# Side-chain swaps in a minibinder against a DUF2867 protein

The target was a DUF2867 domain-containing protein from Betaproteobacteria.

Target sequence: MSVQPDFSAIPLLVEASSCYPWQDCRSQPLPPGAPVADSASLLRVFSTAMPPWARALMRLRDLLVAPLGLKTAPAASASAEPFRVGQQLGVFRILHLGERDAVLGEDDRHLDFRLVLQWRPGRLQVSTLVRTHNLLGRTYLAAVTPFHHLIVAASIKRMAEALERG

Starting binder: QEIIETLLEIRRLIKREIEEVEERLREAERSGSGANAEEIRALRRELRDLREELQEFDRFASAFLERYRRRRARRD

The predicted pose of the binder on its target:
Amino acid sequence: MSVQPDFSAIPLLVEASSCYPWQDCRSQPLPPGAPVADSASLLRVFSTAMPPWARALMRLRDLLVAPLGLKTAPAASASAEPFRVGQQLGVFRILHLGERDAVLGEDDRHLDFRLVLQWRPGRLQVSTLVRTHNLLGRTYLAAVTPFHHLIVAASIKRMAEALERG
Amino acid sequence: QEIIETLLEIRRLIKREIEEVEERLREAERSGSGANAEEIRALRRELRDLREELQEFDRFASAFLERYRRRRARRD
């Protein structure tokens, strides 16, 4: 049995398995009685779910990737509701707003990524999809992967807690 | 050095969160009201999640420092 998110209702991700070879798909249980979440609720809790230690971890990451000479994204700025496709949300851009799903992402010359937030009965799903365009992108992805795992593991739990409270 | 200081800073922040939730849980349990039951369960889940987070960070930090030590040993 495979735990796979369903991207069939998200047109830009219909061929995700062939287009994004690197994937981290996570599912977090929601307690019974948790409110149904729409795409706006998913984005709201995402924007507030960062662990308090995330900035320190990002500094450590930046020290390790500094020799690669890659451009860093500008600092995140808060965005107000209502959310719309094309809007910047922190360092991400909103690419898709469905009924119970949202997609954030950016493309650049080294790699493209997508962050997929999905509410399903009884669970929250958070998936990260990446494709790289060159050796530098592959190297960057390898270097930041452990940092990504640590942050996402903490963030999905905080998102689930926030969704529980409504 | 700066790497170790940053790892220690992260660990302190996780532990501070744990301590804050532990205090909230003690206060809720001391109140003793049946109306607190859902709050106590939610706080216990939050505390479990934070303790797991600390364990995950400790594994991350150990692996990171072990790789750093191996690189230094090879250059020596």

All structures and binding changes were predicted by computer, with nothing measured at the bench.

## E46R

The binder's E46 lay against the target's E161, acid beside acid. With E46R, predicted binding improved. The arginine formed a salt bridge with E161, and turning repulsion into attraction probably outweighed its closeness to the target's R158. This mutant became the best design so far.

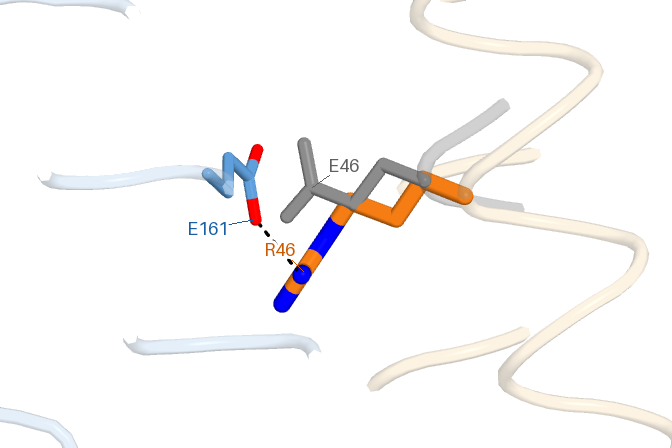
E46R beside target E161, with the old side chain gray, the new one orange and the target blue. Dashes in these pictures mark polar contacts in a single prediction; the text goes by what most predictions agree on, which may be fewer bonds.

## I3V, L13I, E56D and F64M

Binder I3 touched target L60, L13 touched target W53, E56 grazed target L150 and A153, and F64 met target L60 and F147. The computed verdict on these swaps was improvement, and all were carried forward.

V3 and D56 kept the old contacts, while I13 added target P52 and M64 added target L64. Binder F57 also settled onto target L150, and binder E17 left P52. Broader hydrophobic packing may explain the gain, though no single swap can be credited.

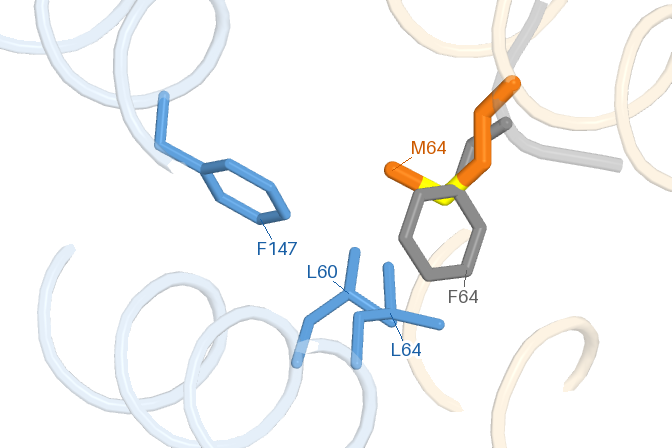
F64M with target L60, L64 and F147.

## E9K, R45E, E52D and F60E

Binder E9, R45 and E52 formed salt bridges with target R59, E164 and K157, respectively. Binder F60 sat in a hydrophobic patch of target L57, L60, P146, F147 and L150. When these swaps entered the best design so far, predicted binding declined sharply. No reliable complex emerged, plausibly because two charges were reversed and a carboxylate faced the patch.

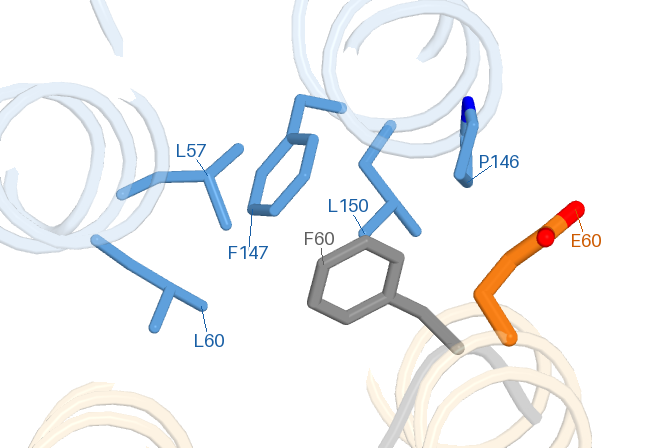
F60E with target L57, L60, P146, F147 and L150.

## I13V, L50I, F60L and M64K

Binder I13 touched target P52 and W53, and L50 brushed target R158. Binder F60 and M64 covered the hydrophobic patch. After these swaps, the binder likely bound far more loosely. Its placement was uncertain, but a smaller side chain at 60 and a charge at 64 may both suit that greasy surface poorly.

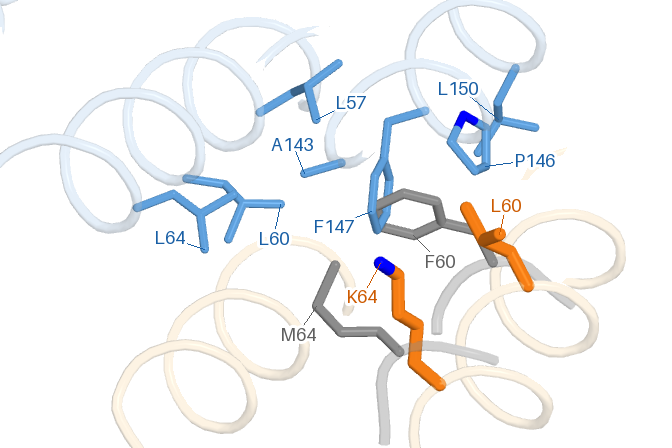
F60L and M64K with target residues including L60, L64 and F147.

## E9Y, E17Q, R46Q and E53G

Binder E9, E17 and R46 paired with target R59, R158 and E161. Binder E53 lay against target W53 and A154, hydrogen-bonding to W53 and bridging to R158. On this combination, modelled binding suffered badly. There was no dependable pose to inspect, though stripping out so much charge pairing, along with the packing at 53, seemed a likely cause.

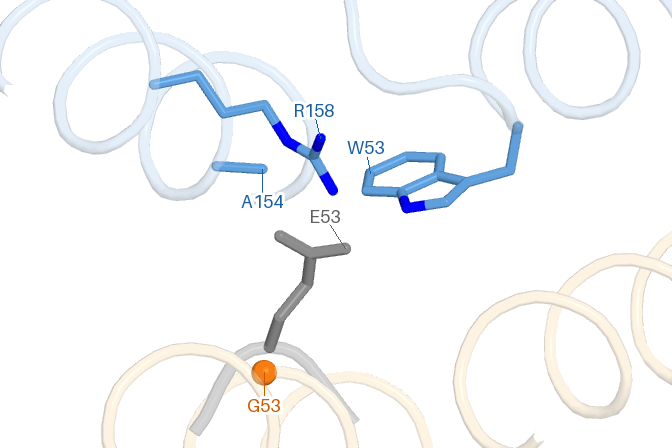
E53G, laid onto the earlier pose, with target W53, A154 and R158.

## L7E, I13N, I14F and F60M

Binder L7 rested on target L60, I13 and I14 on target W53, and F60 in the patch. The predicted verdict was severe impairment.

E7 had no lasting contact, and M60 lost target L57 and L60, while N13 and F14 kept their partners. Neighbours shifted too: binder I10 traded target W53 for L60, and binder T6 left target A56. Disturbed hydrophobic packing probably accounted for the loss.

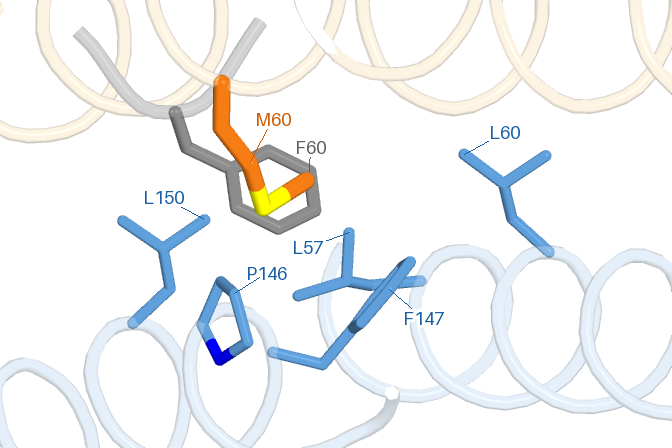
F60M with target L57, L60, P146, F147 and L150.

## E9K, E17Y, E52L and F60N

The three binder glutamates paired with target R59, R158 and K157, while F60 filled the patch. When all were swapped, predicted binding fell steeply. The mutant could not be placed with confidence. Presumably the target's basic residues missed their partners, and polar asparagine was a poor substitute for a phenyl ring.

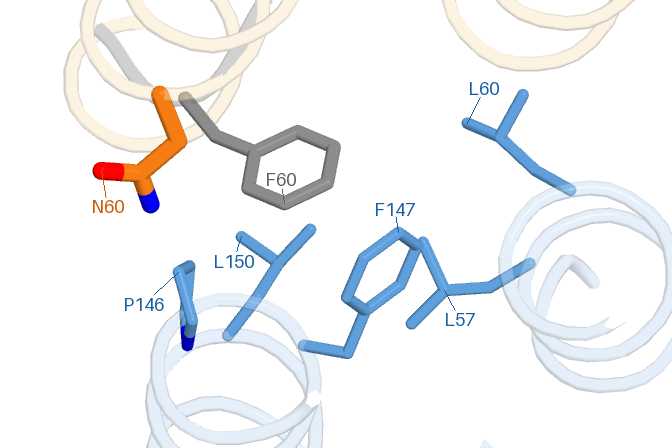
F60N, laid onto the earlier pose, with target L57, L60, P146, F147 and L150.

## L7I, E9A, R46A and E53M

Binder L7 touched target L60, and binder E9, R46 and E53 bridged to target R59, E161 and R158. After these swaps, binding was expected to be much looser. No trustworthy pose remained, perhaps because neither alanine nor methionine could sustain those salt bridges.

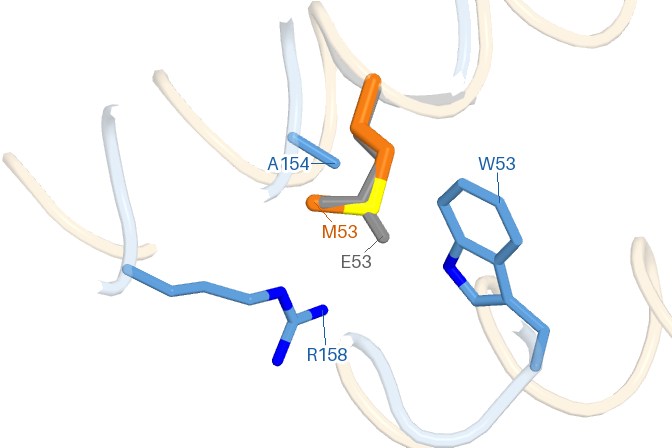
E53M, laid onto the earlier pose, with target W53, A154 and R158.

## E9V, I10R, E52K and F60T

Binder I10 nestled among target W53, A56 and L57, F60 occupied the patch, and E9 and E52 paired with target R59 and K157. Here predicted binding suffered heavily. The geometry was unresolved, but there were several suspects, including arginine in a nonpolar site, lysine facing lysine and a small polar residue at 60.

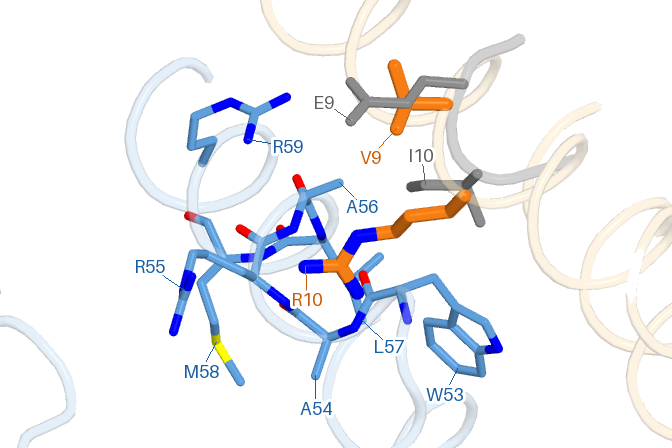
I10R and E9V, laid onto the earlier pose, with target W53 through R59.

## V3T, I14L, E53G and F57M

Binder V3, I14 and F57 touched target L60, W53 and L150, respectively, and E53 met target W53, A154 and R158. The computed verdict was a large loss of binding, with no credible pose. Glycine may have left a gap and weakened the second helix, though the other swaps could have contributed.

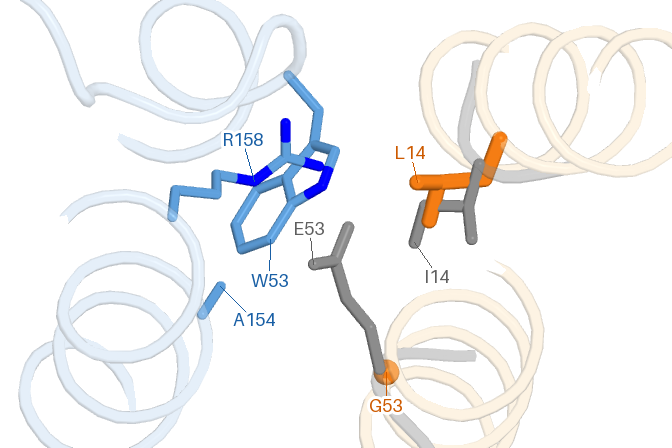
E53G and I14L, laid onto the earlier pose, with target W53, A154 and R158.

## T6V, D49N, E53I and M64I

Binder T6 touched target A56, D49 touched target K157, E53 bonded to target W53 and R158, and M64 met target L60, L64 and F147. When these swaps were introduced, predicted binding held about steady, and they were not kept.

I53 gave up the polar bonds but packed against target W53, A154 and K157. N49 added a hydrogen bond to target E161, V6 added target L60, and I64 retained only target L64. Gains may have balanced losses; in this company, at least, position 53 did not need its charge.

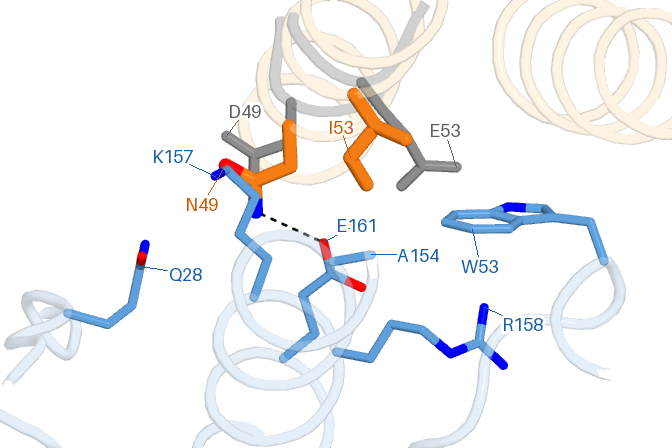
E53I and D49N with target residues including W53, K157, R158 and E161.

## R75A

R75, near the binder's C-terminus, had no persistent contact with the target. After R75A, the binder was predicted to bind much as before. Alanine made no stable contact either, as one would expect away from the interface, and the swap was dropped.

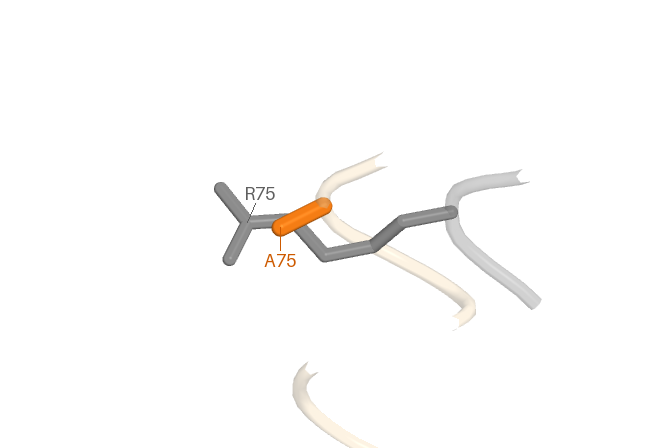
R75A, with the old binder laid onto the new pose and no target residue near enough to draw.

## I10V, D49N, L50I and E66R

Binder I10 touched target W53, A56 and L57, D49 touched target K157, L50 grazed target R158, and E66 had no regular partner. With this set, modelled binding was essentially unaffected.

V10 kept its contacts, N49 added a hydrogen bond to target E161, and I50 and R66 gained nothing, while binder F57 left target L150. These modest changes may have cancelled out. The best design so far stayed in place.

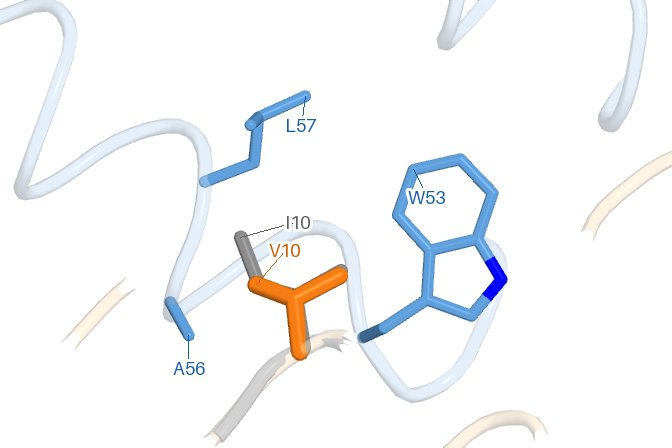
I10V with target W53, A56 and L57.

## E2P, I18R, R45Q and R46K

Binder E2 only brushed target L63, I18 had no steady partner, and R45 and R46 bridged to target E164 and E161. The predicted verdict was improvement, making this mutant the best design so far.

K46 preserved the bridge to E161. Q45 lost the one to E164, which in this design paired with binder R41. P2 and R18 added nothing, so the contacts did not clearly explain the gain.

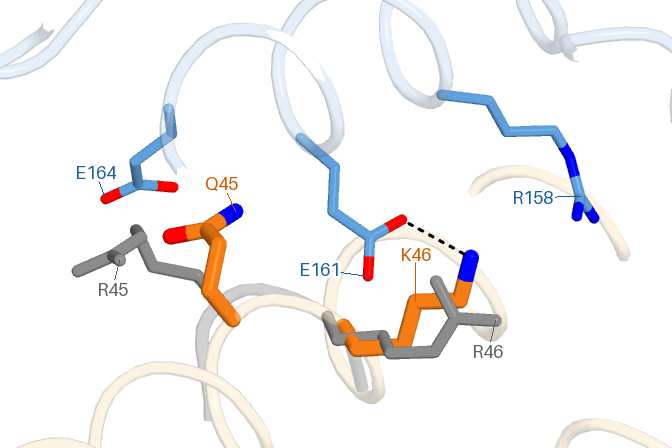
R46K and R45Q with target R158, E161 and E164.

## P2N, R41M, F57L and F60V

Binder P2 skimmed target L63, R41 paired with target E164, F57 touched target L150, and F60 filled the patch. When these swaps entered the best design so far, predicted binding dropped sharply, leaving no reliable pose. Losing both aromatic rings probably left the patch underfilled, and losing R41 may have added to the cost.

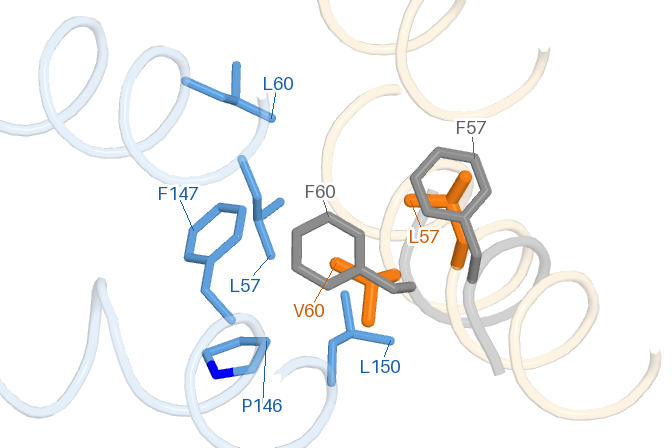
F60V and F57L with target L57, L60, P146, F147 and L150.

## E9R, I10V, K46L and E53I

Binder E9, K46 and E53 bridged to target R59, E161 and R158, and I10 lay among target W53, A56 and L57. After these swaps, the binder was expected to bind far more loosely, and its position was uncertain. I10V and E53I had each been tolerated in other combinations, so suspicion fell mainly on the reversed charge at 9 and the lost charge at 46.

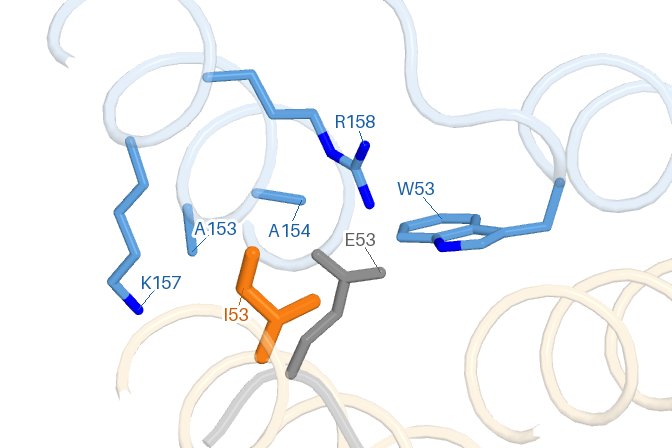
E53I, laid onto the earlier pose, with target W53, A153, A154, K157 and R158.

## E9W, I10G, L50Y and E52I

Binder E9 and E52 paired with target R59 and K157, I10 packed beside target W53, and L50 just reached target R158. On these swaps, computed binding suffered greatly. No convincing complex formed, possibly because glycine emptied a hydrophobic site while both acidic partners disappeared.

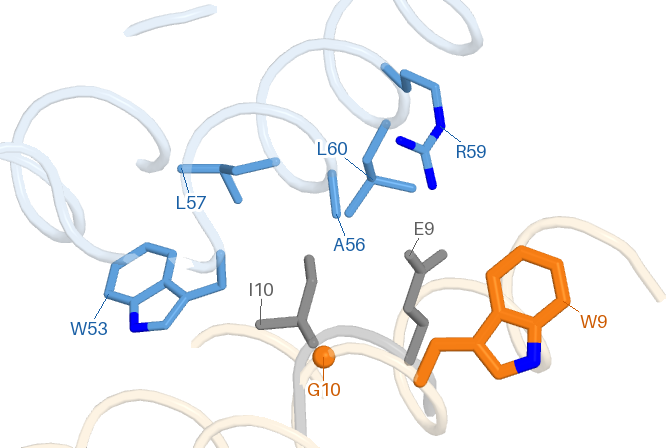
I10G and E9W, laid onto the earlier pose, with target W53, A56, L57, R59 and L60.

## V3M, E9D, D49A and F60W

Binder V3 touched target L60, E9 paired with target R59, D49 lay against target K157, and F60 occupied the patch. The predicted verdict was impairment, though milder than the earlier losses.

M3 kept its contact, but the shorter D9 lost R59, and A49 merely grazed target E161. W60 hydrogen-bonded to the backbone of target P146, yet both it and binder M64 lost target L60. The larger ring may have disturbed the packing, and a new bridge from binder D56 to K157 apparently did not compensate.

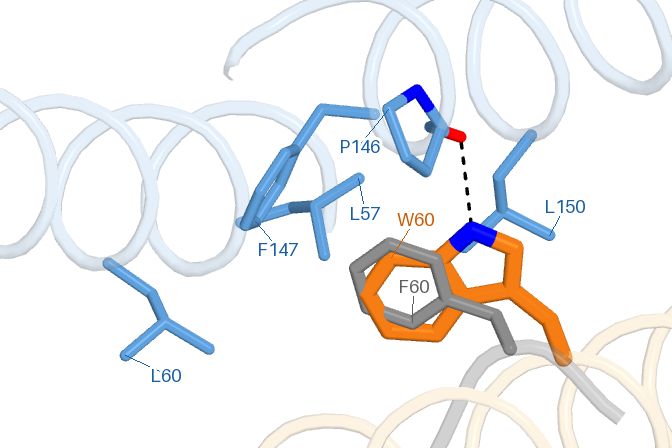
F60W with target L57, L60, P146, F147 and L150.

## The final design and what the predictions favor

The best design overall came from the E2P, I18R, R45Q and R46K mutant and was predicted to bind far better than the start. Relative to that start, it carried E2P, I3V, L13I, I18R, R45Q, E46K, E56D and F64M.

Final binder: QPVIETLLEIRRIIKREREEVEERLREAERSGSGANAEEIRALRQKLRDLREELQDFDRFASAMLERYRRRRARRD

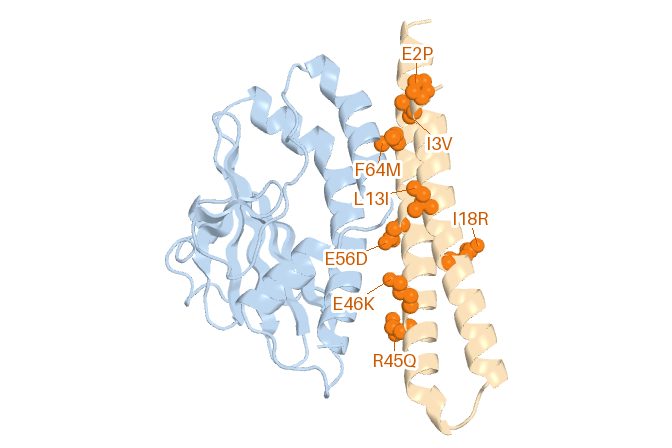
The final complex, with the target pale blue, the binder pale orange and side chains that differ from the start as orange spheres.

The predictions favor a hydrophobic face built from both binder helices. On the first, aliphatic side chains at 3, 7, 10, 13 and 14 covered the target from P52 to L60. On the second, F60, flanked by F57 and M64, filled the patch around target F147 and L150. Every mutant that replaced F60 fared worse, although none changed it alone.

Around that core, they favor complementary charges. The clearest case was a basic residue at binder 46 facing target E161, the only gain traced to a single swap. The final binder also set E9 against target R59, E17 and E53 against target R158, E52 against target K157, and R41 against target E164. Replacing E9 always accompanied a loss, whereas position 53 accepted isoleucine in one setting.

On the evidence of combined swaps, the predictions argue against polar or charged residues at binder 7, 10, 60 and 64, against glycine at 10 or 53, and against removing several salt bridges at once.